The target is 23S rRNA (guanosine(2251)-2'-O)-methyltransferase from Actinomycetota.

Target sequence: MLGRRPDRPHVTREPAAAKRGLGGEQVEGRQAVAELLAARRRQVIDVWIAQELDPAPILDRIEKLATDARVPVRRVSRSRIDSVAASDAPQGVLAHARPLPEADFEDLCRPAAAPGGAKPFVLAVDGVTDPHNLGALLRSAEAAGATGAVLARHRAVHVTPTVAKAAAGAIERVPMAIVAGIPAALARAKELGCWVVGLAGDGDQSLFDGLPVADEAILLVVGAEGAGLSRLARARCDLVVSIPMKGRLPSLNVSAAGALALFEVSRRR

Starting minibinder: SELERELEAAQARYLRAAERLYDVRRRRAEDGEDDEEDEEDDEDEDEGTPEGRARREFRTSRRRAFDLRIELREEERR

Computed backbone of the complex, before any changes:
């Protein structure tokens, strides 16, 4: 023993699980593959295109992007693509790539070093396990101008082919970090100068009554559908907001709620 | 403006408190003490310790800065 305590907080659950990456090795769907190639942020191994597809401008773009990047394009049967695909509708196109690069969480919480450095606008996802919801949240985050996203290492979905397709390329544009736990990440983000706003059905005020820190370094937290924010995550928010419901249904889908919150922040920036 | 100066002062205060808190926790980890995550409520801070004092100062300074941002934003609407 080199005199080190176990390298985890007391009773860390899965030290070896710290090696589970973001995913993204198989990307399916025309838009998602086009964005993978266009972003040039990670090595693309190959692109598969089904034989006998109807012509479409996006297919031409994919082929041009692959050629420019010197990525092999393989023509395979539609049935071969469907047998390999994990998502519902690969649209006759998939690609293999190295895993998504992990961003450093603390770097996401600091102003960008680039000229005109944008203040952090980070989406933290606590307990979302449905890949369609995660993909939609990431798509909304990219569209709203989020500068990063944070996923938990455990009890959370990472970037599967379904997530990548639902995100429609956003996984290639939004830097993502993995943290051991969202509550601890929120506490650290506050120490780094971020303001933490949580979204919950029982929030202390309406999302629409003003976000006094929306134009600052901000971390927006969305929680699990149903259970919402954990007690500790909620306690670490500087403000918890809700979306007023005027109908009889008790809740809104988490990706829809997240989109509303993301764009309310975005429009104030 | 006076509100802007008060806000800047409150922000500097909580960031300094955050640095003290980080240093205290970092030093504990390097000394081989348990690097326990604070997974419980933060309300019971022991102000008799450097960590407890830093946590309280951090919390109160952040609350002050948050309130000042509300005031500044309302003043700008006028």
């Amino acid at each position: 023993m080199l005199g080190r305590r176990p390298d985890r907080p007391h009773v860390t659950r899965e030290p070896a699980a710290a090696k589970r990456g973001l995913g993204g090795e198989q990307v399916e769907g025309r838009q998602a593959v086009a964005e993978l190639l266009a972003a040039r942020r990670r090595q693309v191994i190959d692109v598969w295109i089904a034989q006998e597809l109807d012509p479409a401008p996006i297919l031409d773009r994919i082929e041009k992007l692959a050629t420019d990047a010197r990525v092999p394009v393989r023509r395979v049967s539609r049935s071969r693509i469907d047998s390999v695909a994990a998502s519902d509708a690969p649209q006759g196109v998939l690609a293999h790539a190295r895993p998504l690069p992990e961003a450093d969480f603390e770097d996401l919480c600091r102003p960008a070093a680039a000229p005109g450095g944008a203040k952090p606008f980070v989406l933290a996802v606590d307990g979302v396990t449905d890949p369609h919801n995660l993909g939609a949240l990431l798509r909304s985050a990219e569209a709203a101008g989020a500068t990063g996203a944070v996923l938990a290492r455990h009890r959370a979905v990472h970037v599967t082919p379904t997530v990548a397709k639902a995100a429609a390329g956003a996984i290639e544009r939004v830097p993502m970090a993995i943290v051991a736990g969202i509550p601890a990440a929120l506490a650290r983000a506050k120490e780094l100068g971020c303001w933490v706003v949580g979204l919950a059905g029982d929030g202390d005020q309406s999302l629409f009554d003003g976000l006094p820190v929306a134009d600052e370094a901000i971390l927006l937290v969305v929680g699990a559908e149903g259970a919402g924010l954990s007690r500790l995550a909620r306690a670490r928010c500087d403000l918890v907001v809700s979306i007023p419901m005027k109908g009889r249904l008790p809740s809104l889908n988490v990706s829809a709620a997240g989109a509303l919150a993301l764009f309310e922040v975005s429009r104030r920036r | 403006s006076e509100l802007e100066r008060e806000l800047e002062a409150a922000q500097a205060r909580y960031l300094r408190a955050a640095e003290r808190l980080y240093d205290v926790r970092r030093r504990r980890a390097e000394d081989g003490e348990d690097d326990e995550e604070d997974e419980e409520d933060d309300e019971d801070e022991d102000e008799g310790t450097p960590e407890g004092r830093a946590r309280r100062e951090f919390r109160t300074s952040r609350r002050r800065a948050f309130d000042l941002r509300i005031e500044l934003r309302e003043e700008e609407r006028r």

Every structure and outcome here is a computed prediction, and none is measured.

## Mutant 1

The starting design is the first template. Its F58 rests against target K190 and E191, while L21 and E39 only graze target E191 and L232, respectively. What does L21Y+E39G+F58R do?

Prediction: Computed binding goes down sharply, and no reliable pose emerges. Losing the aromatic packing at 58 may contribute, but the three effects cannot be separated.

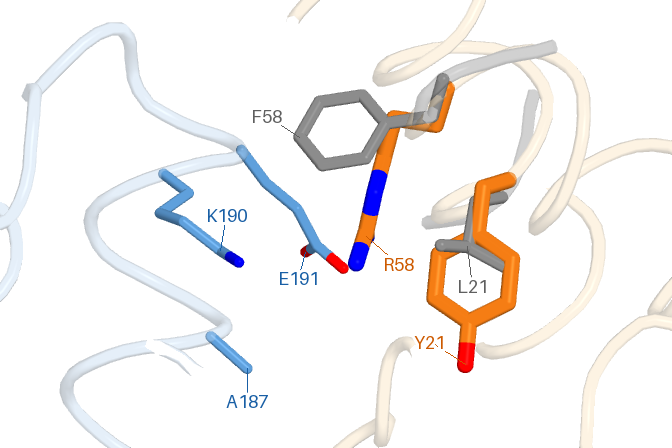
F58R and L21Y overlaid on the template pose near target K190 and E191, with old side chains gray, new ones orange and target residues blue. Throughout, dashed lines are the polar contacts of just the one model drawn; only those that persist from model to model count as bonds in the text.

## Mutant 2

Binder D42 forms a salt bridge with target R236, and R73 lies on target P212, near the similarly charged R268. How does D42E+R73W fare?

Prediction: The pair is predicted to be tolerated, and the template stays. E42 loses the bridge, W73 covers target G210 and P212, and binder F66 leaves P212 and L239. Relief of charge repulsion may offset the losses.

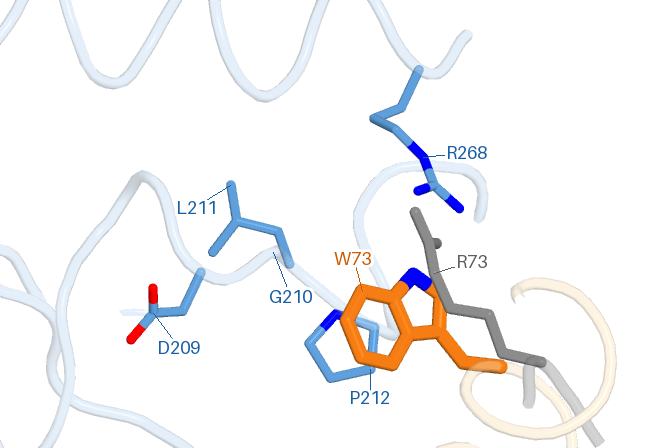
R73W beside target G210, P212 and R268.

## Mutant 3

Binder A18 touches target E191, and I70 touches target P212. What follows from A18Q+I70A?

Prediction: Predicted affinity holds about steady, so neither mutation is kept. Q18 hydrogen-bonds to the E191 backbone, and A70 still reaches P212, suggesting that this contact needs little bulk.

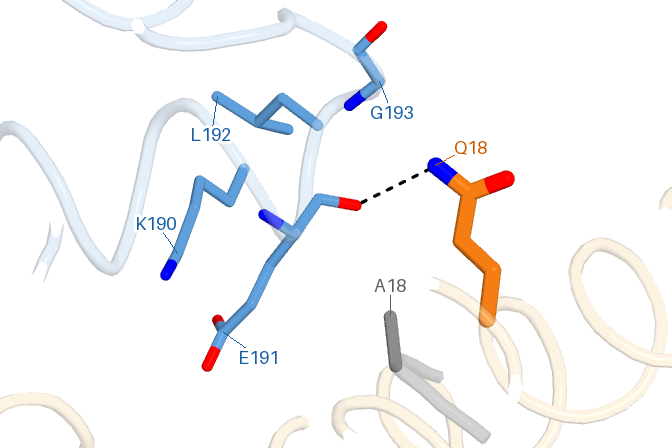
A18Q beside target E191.

## Mutant 4

Binder R69 packs against target E216 and pairs with its charge. R73 sits on target P212, and E39 brushes L232. What about E39N+R69S+R73E?

Prediction: Predicted binding is much weaker, with no dependable placement of the binder. The mutations change charge at three sites, and the contacts do not reveal which matters.

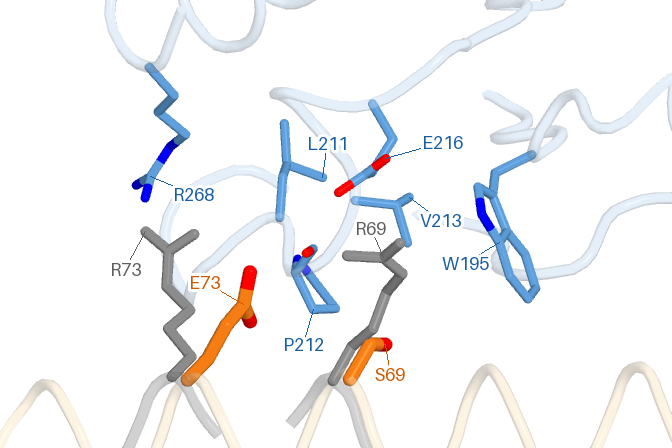
R69S and R73E overlaid on the template pose near target P212, E216 and R268.

## Mutant 5

Binder R62 hydrogen-bonds to the backbone of target K190 and C194, packs against K190 and W195, and forms a salt bridge with D238. A18 touches target E191, and D38 has a backbone hydrogen bond with target R236. Where does A18R+D38Y+R62Y lead?

Prediction: Predicted affinity falls steeply, and the pose becomes uncertain. Tyrosine cannot reproduce arginine's charge and multiple hydrogen-bond donors, making position 62 a plausible cause.

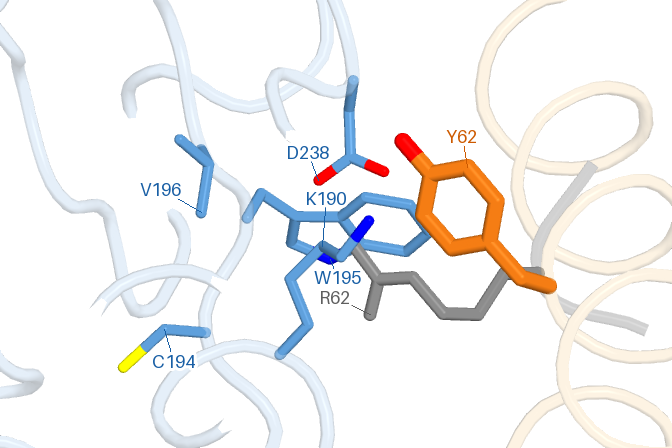
R62Y overlaid on the template pose near target K190, C194, W195 and D238.

## Mutant 6

Binder R25 has no lasting target contact, while R69 pairs with target E216. What happens with R25K+R69N?

Prediction: Computed binding goes up, and this becomes the template. K25 forms a salt bridge with target E191, N69 settles against V213, and binder Y14 gains a hydrogen bond to the backbone of target G193. These gains apparently outweigh losing the E216 bridge and some packing by binder F66.

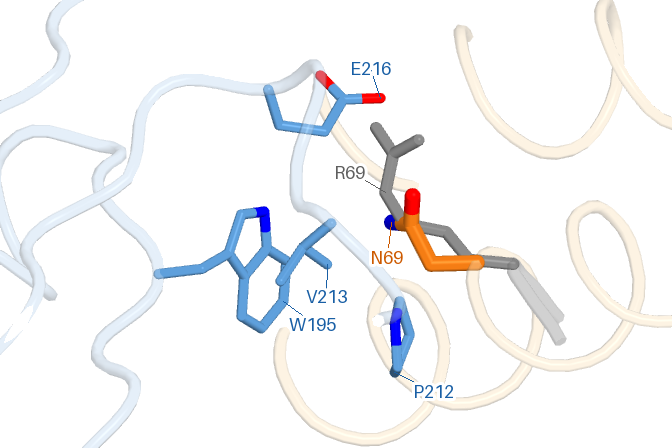
R69N beside target V213 and E216.

## Mutant 7

Binder E39 skims target L232, and R62 still links target K190, C194, W195 and D238. What is the effect of E39D+R62V?

Prediction: The pair is predicted to weaken binding greatly, leaving no trustworthy pose. E39D conserves the charge at a marginal contact, so suspicion falls on valine, which is short and has no polar side-chain groups.

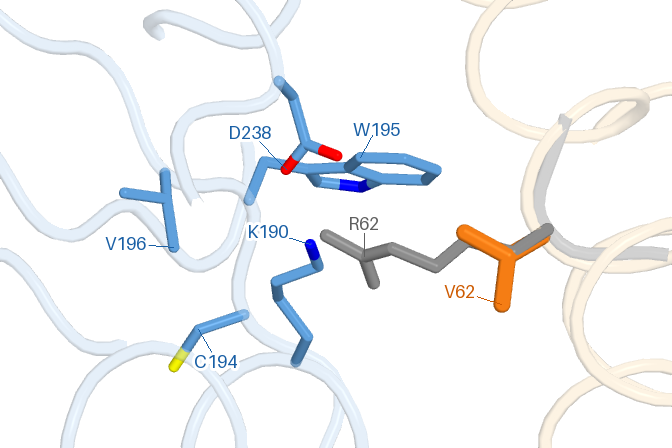
R62V overlaid on the template pose near target K190, C194, W195 and D238.

## Mutant 8

Binder Q11 hydrogen-bonds to target E216, and A65 lies against target W195. How does Q11R+A65K compare?

Prediction: Predicted affinity falls a long way. K65 keeps the W195 contact and forms a salt bridge with E216, but R11 hardly reaches E216. Binder Y14 loses W195 and its hydrogen bond to G193, and F66 loses V213. The longer side chains may displace their neighbors, at a cost the new bridge cannot repay.

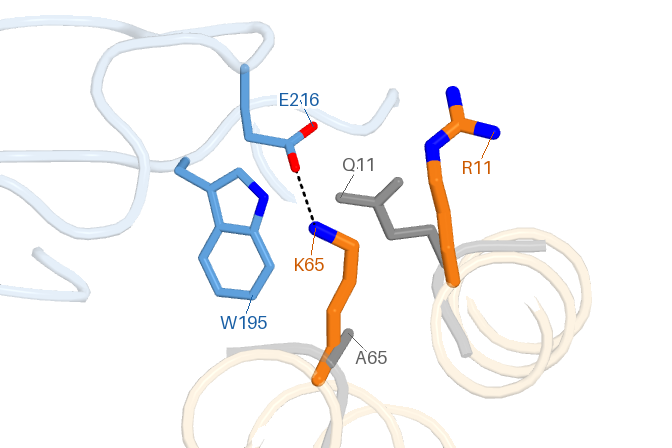
A65K and Q11R beside target W195 and E216.

## Mutant 9

Binder E40 grazes target L232 and R236, F58 rests on E191, and R62 holds the target backbone and D238. What comes of E40L+F58Y+R62W?

Prediction: The combination is predicted to be severely damaging, and no clear pose is found. Tryptophan offers a broad surface, but probably cannot replace arginine's polar network.

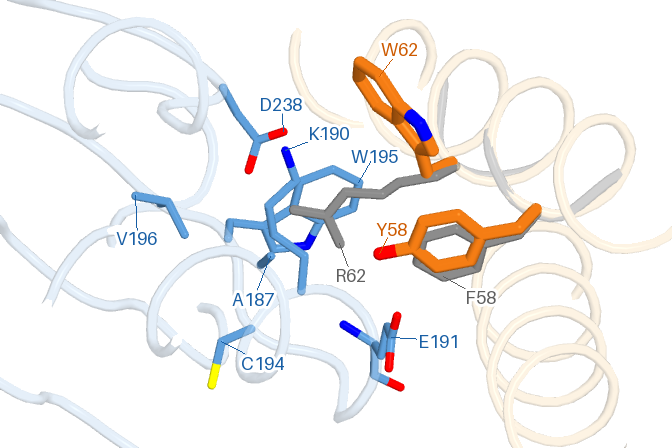
R62W and F58Y overlaid on the template pose near target K190, E191, W195 and D238.

## Mutant 10

Binder F66 packs against target W195, V213 and D238, one helical turn from R62 and its salt bridge to D238. What does R62Q+F66L bring?

Prediction: Computed binding goes down heavily, without a credible pose. Glutamine can donate hydrogen bonds, but it is shorter than arginine and neutral, so reach and charge may both matter.

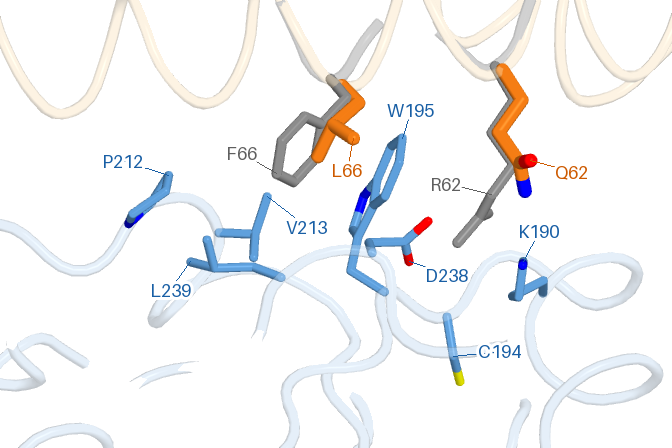
R62Q and F66L overlaid on the template pose near target W195, V213 and D238.

## Mutant 11

Binder N69 touches target V213, and R62 both packs against W195 and pairs with D238. How does the hydrophobic pair R62L+N69L do?

Prediction: Predicted binding is far weaker, and the binder's position is unresolved. Leucine at 62 would leave the target's backbone carbonyls and D238 without their partner, a likely cost, though N69L may contribute.

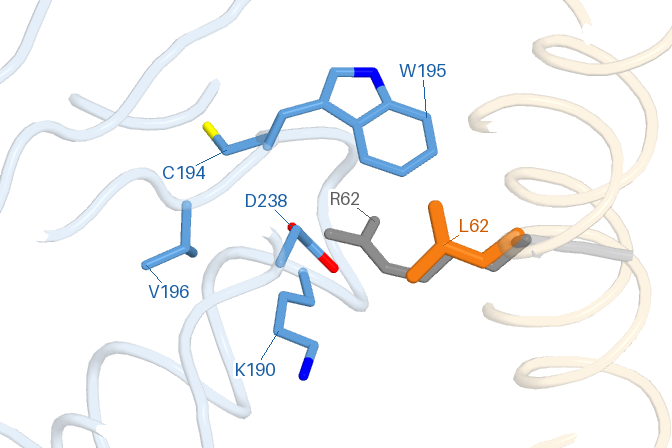
R62L overlaid on the template pose near target K190, C194, W195 and D238.

## Mutant 12

Binder A18 contacts target E191, while Y22 now only brushes target R188. What is the result of A18G+Y22I?

Prediction: The pair is predicted to strengthen binding and is carried forward. G18 makes little contact, but I22 packs against R188 and E191, binder L21 meets E191, and F66 regains target P212. Smaller side chains may let the binder's first helix fit the target helix more snugly.

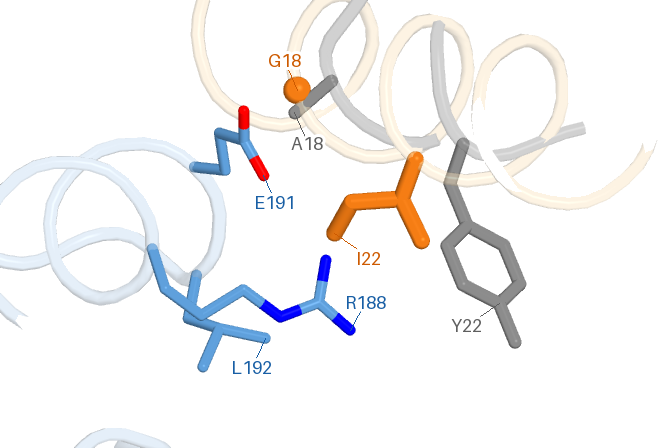
Y22I and A18G beside target R188, E191 and L192.

## Mutant 13

Binder G18 lies just within reach of target E191, and F66 covers target W195, P212, V213 and L239. What does G18E+F66Y do?

Prediction: Predicted affinity falls markedly, and no pose is convincing. E18 could repel E191, or the tyrosine hydroxyl could sit poorly on a nonpolar patch.

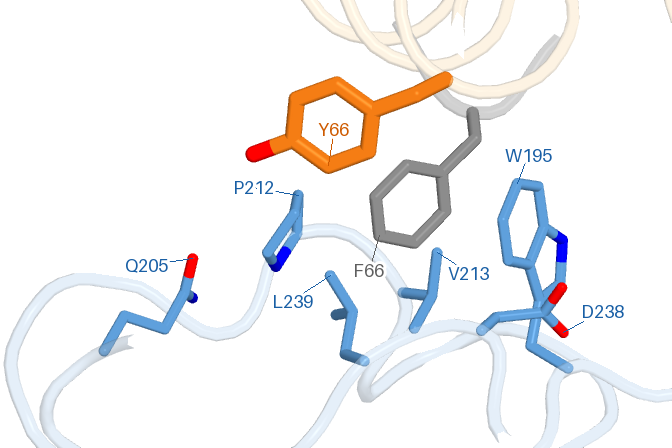
F66Y beside target W195, P212, V213 and L239.

## Mutant 14

Binder Y14 hydrogen-bonds to the backbone of target G193 and packs against G193 and W195. E19 and D34 have no persistent target partners. How does Y14R+E19Q+D34E fare?

Prediction: Predicted binding is stronger, giving a new template. R14 retains the hydrogen bond and the W195 contact, Q19 grazes target E191, and E34 remains free. Binder I22 adds target L192. Arginine can stack on tryptophan, and removing an acid near E191 may help, but no mutation earns the credit alone.

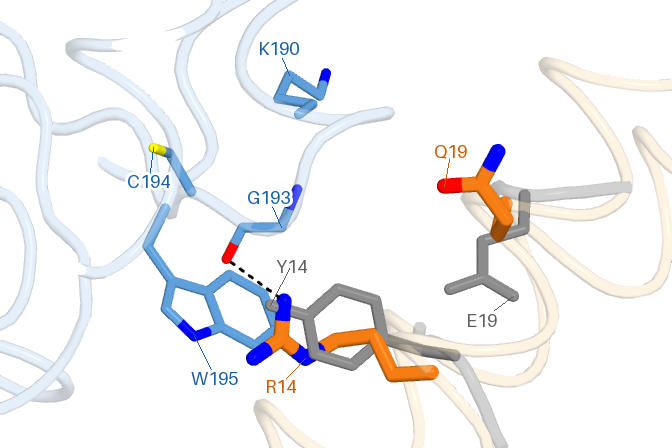
Y14R and E19Q near target G193 and W195.

## Mutant 15

Binder G18 remains at the edge of target E191, and F66 lies on W195, P212 and V213. What follows from G18D+F66M?

Prediction: Computed binding goes down substantially. M66 keeps those partners and adds target D238 and L239, but D18 makes no stable contact. Binder R14 loses its hydrogen bond, and I22 leaves target R188 and E191. This suggests that an acid at 18 pushes the first helix away from E191.

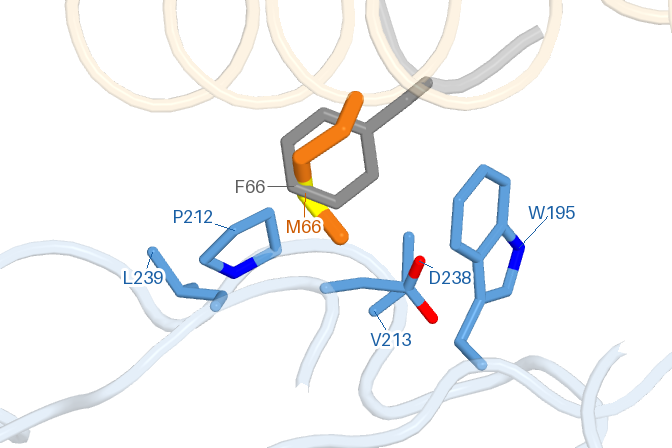
F66M beside target W195, P212, V213, D238 and L239.

## Mutant 16

Binder E8 and D42 make no steady target contact, while F66 covers target W195, P212 and V213. What about E8A+D42E+F66L?

Prediction: Predicted affinity is essentially unchanged, and the template stands. A8 and E42 stay unengaged, L66 touches W195 and D238, and binder I22 loses target R188 and L192. Leucine seems to supply enough nonpolar surface against W195.

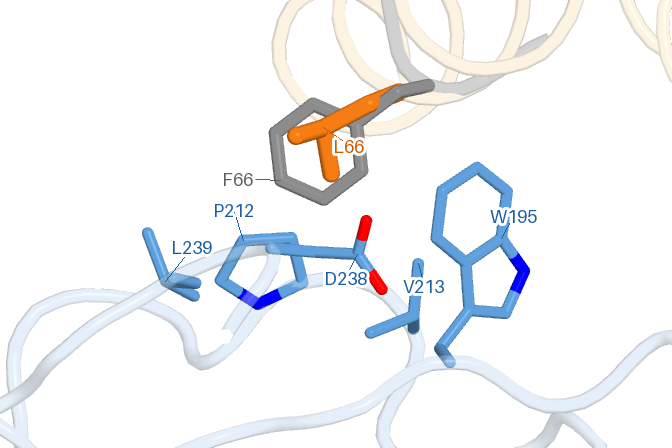
F66L beside target W195, P212, V213 and D238.

## Mutant 17

Binder R28 has no regular target partner, and F66 rests on target W195, P212 and V213. What happens with R28L+F66L?

Prediction: The mutations are predicted to be tolerated, and are not adopted. L28 stays clear of the target, and L66 again contacts W195 and D238. Leucine's repeated acceptance points to R62Q as the likelier problem in mutant 10, although that template differed.

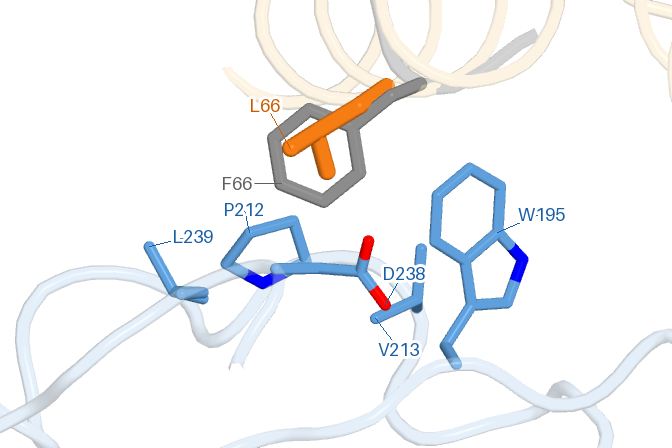
F66L near target W195, V213 and D238.

## What the target wants

The best design is mutant 14, which carries Y14R+A18G+E19Q+Y22I+R25K+D34E+R69N. Its predicted binding is far stronger than the starting design's, and its interface is modelled with confidence.

Final sequence: SELERELEAAQARRLRAGQRLIDVKRRRAEDGEEDEEDEEDDEDEDEGTPEGRARREFRTSRRRAFDLNIELREEERR

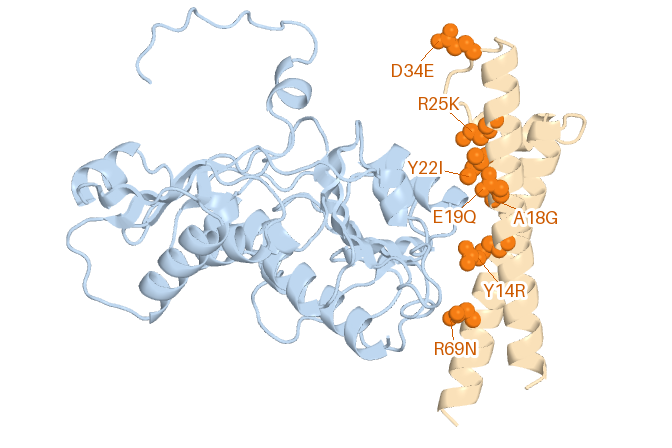
The final complex, with the target pale blue, the binder pale orange and side chains that differ from the start as orange spheres.

The predictions favor arginine at binder position 62, joining the backbone of target K190 and C194 to D238 while lying against W195. Every mutant replacing it has much weaker predicted binding, although each carries other mutations too.

Around target W195, they favor a small A65, phenylalanine or leucine at 66, and an R14 that also hydrogen-bonds to the G193 backbone. Nearby, polar Q11 and N69 hydrogen-bond to target E216 and the V213 backbone, respectively. Binder positions 70 and 73, on target P212, appear more permissive.

Along the target helix from R188 to L192, the favored arrangement is glycine at 18, nonpolar packing from L21, I22 and F58, and K25 pairing with target E191.

The predictions argue against replacing R62, placing an acid at 18, or introducing long cations at 11 and 65 together, even when that creates a salt bridge.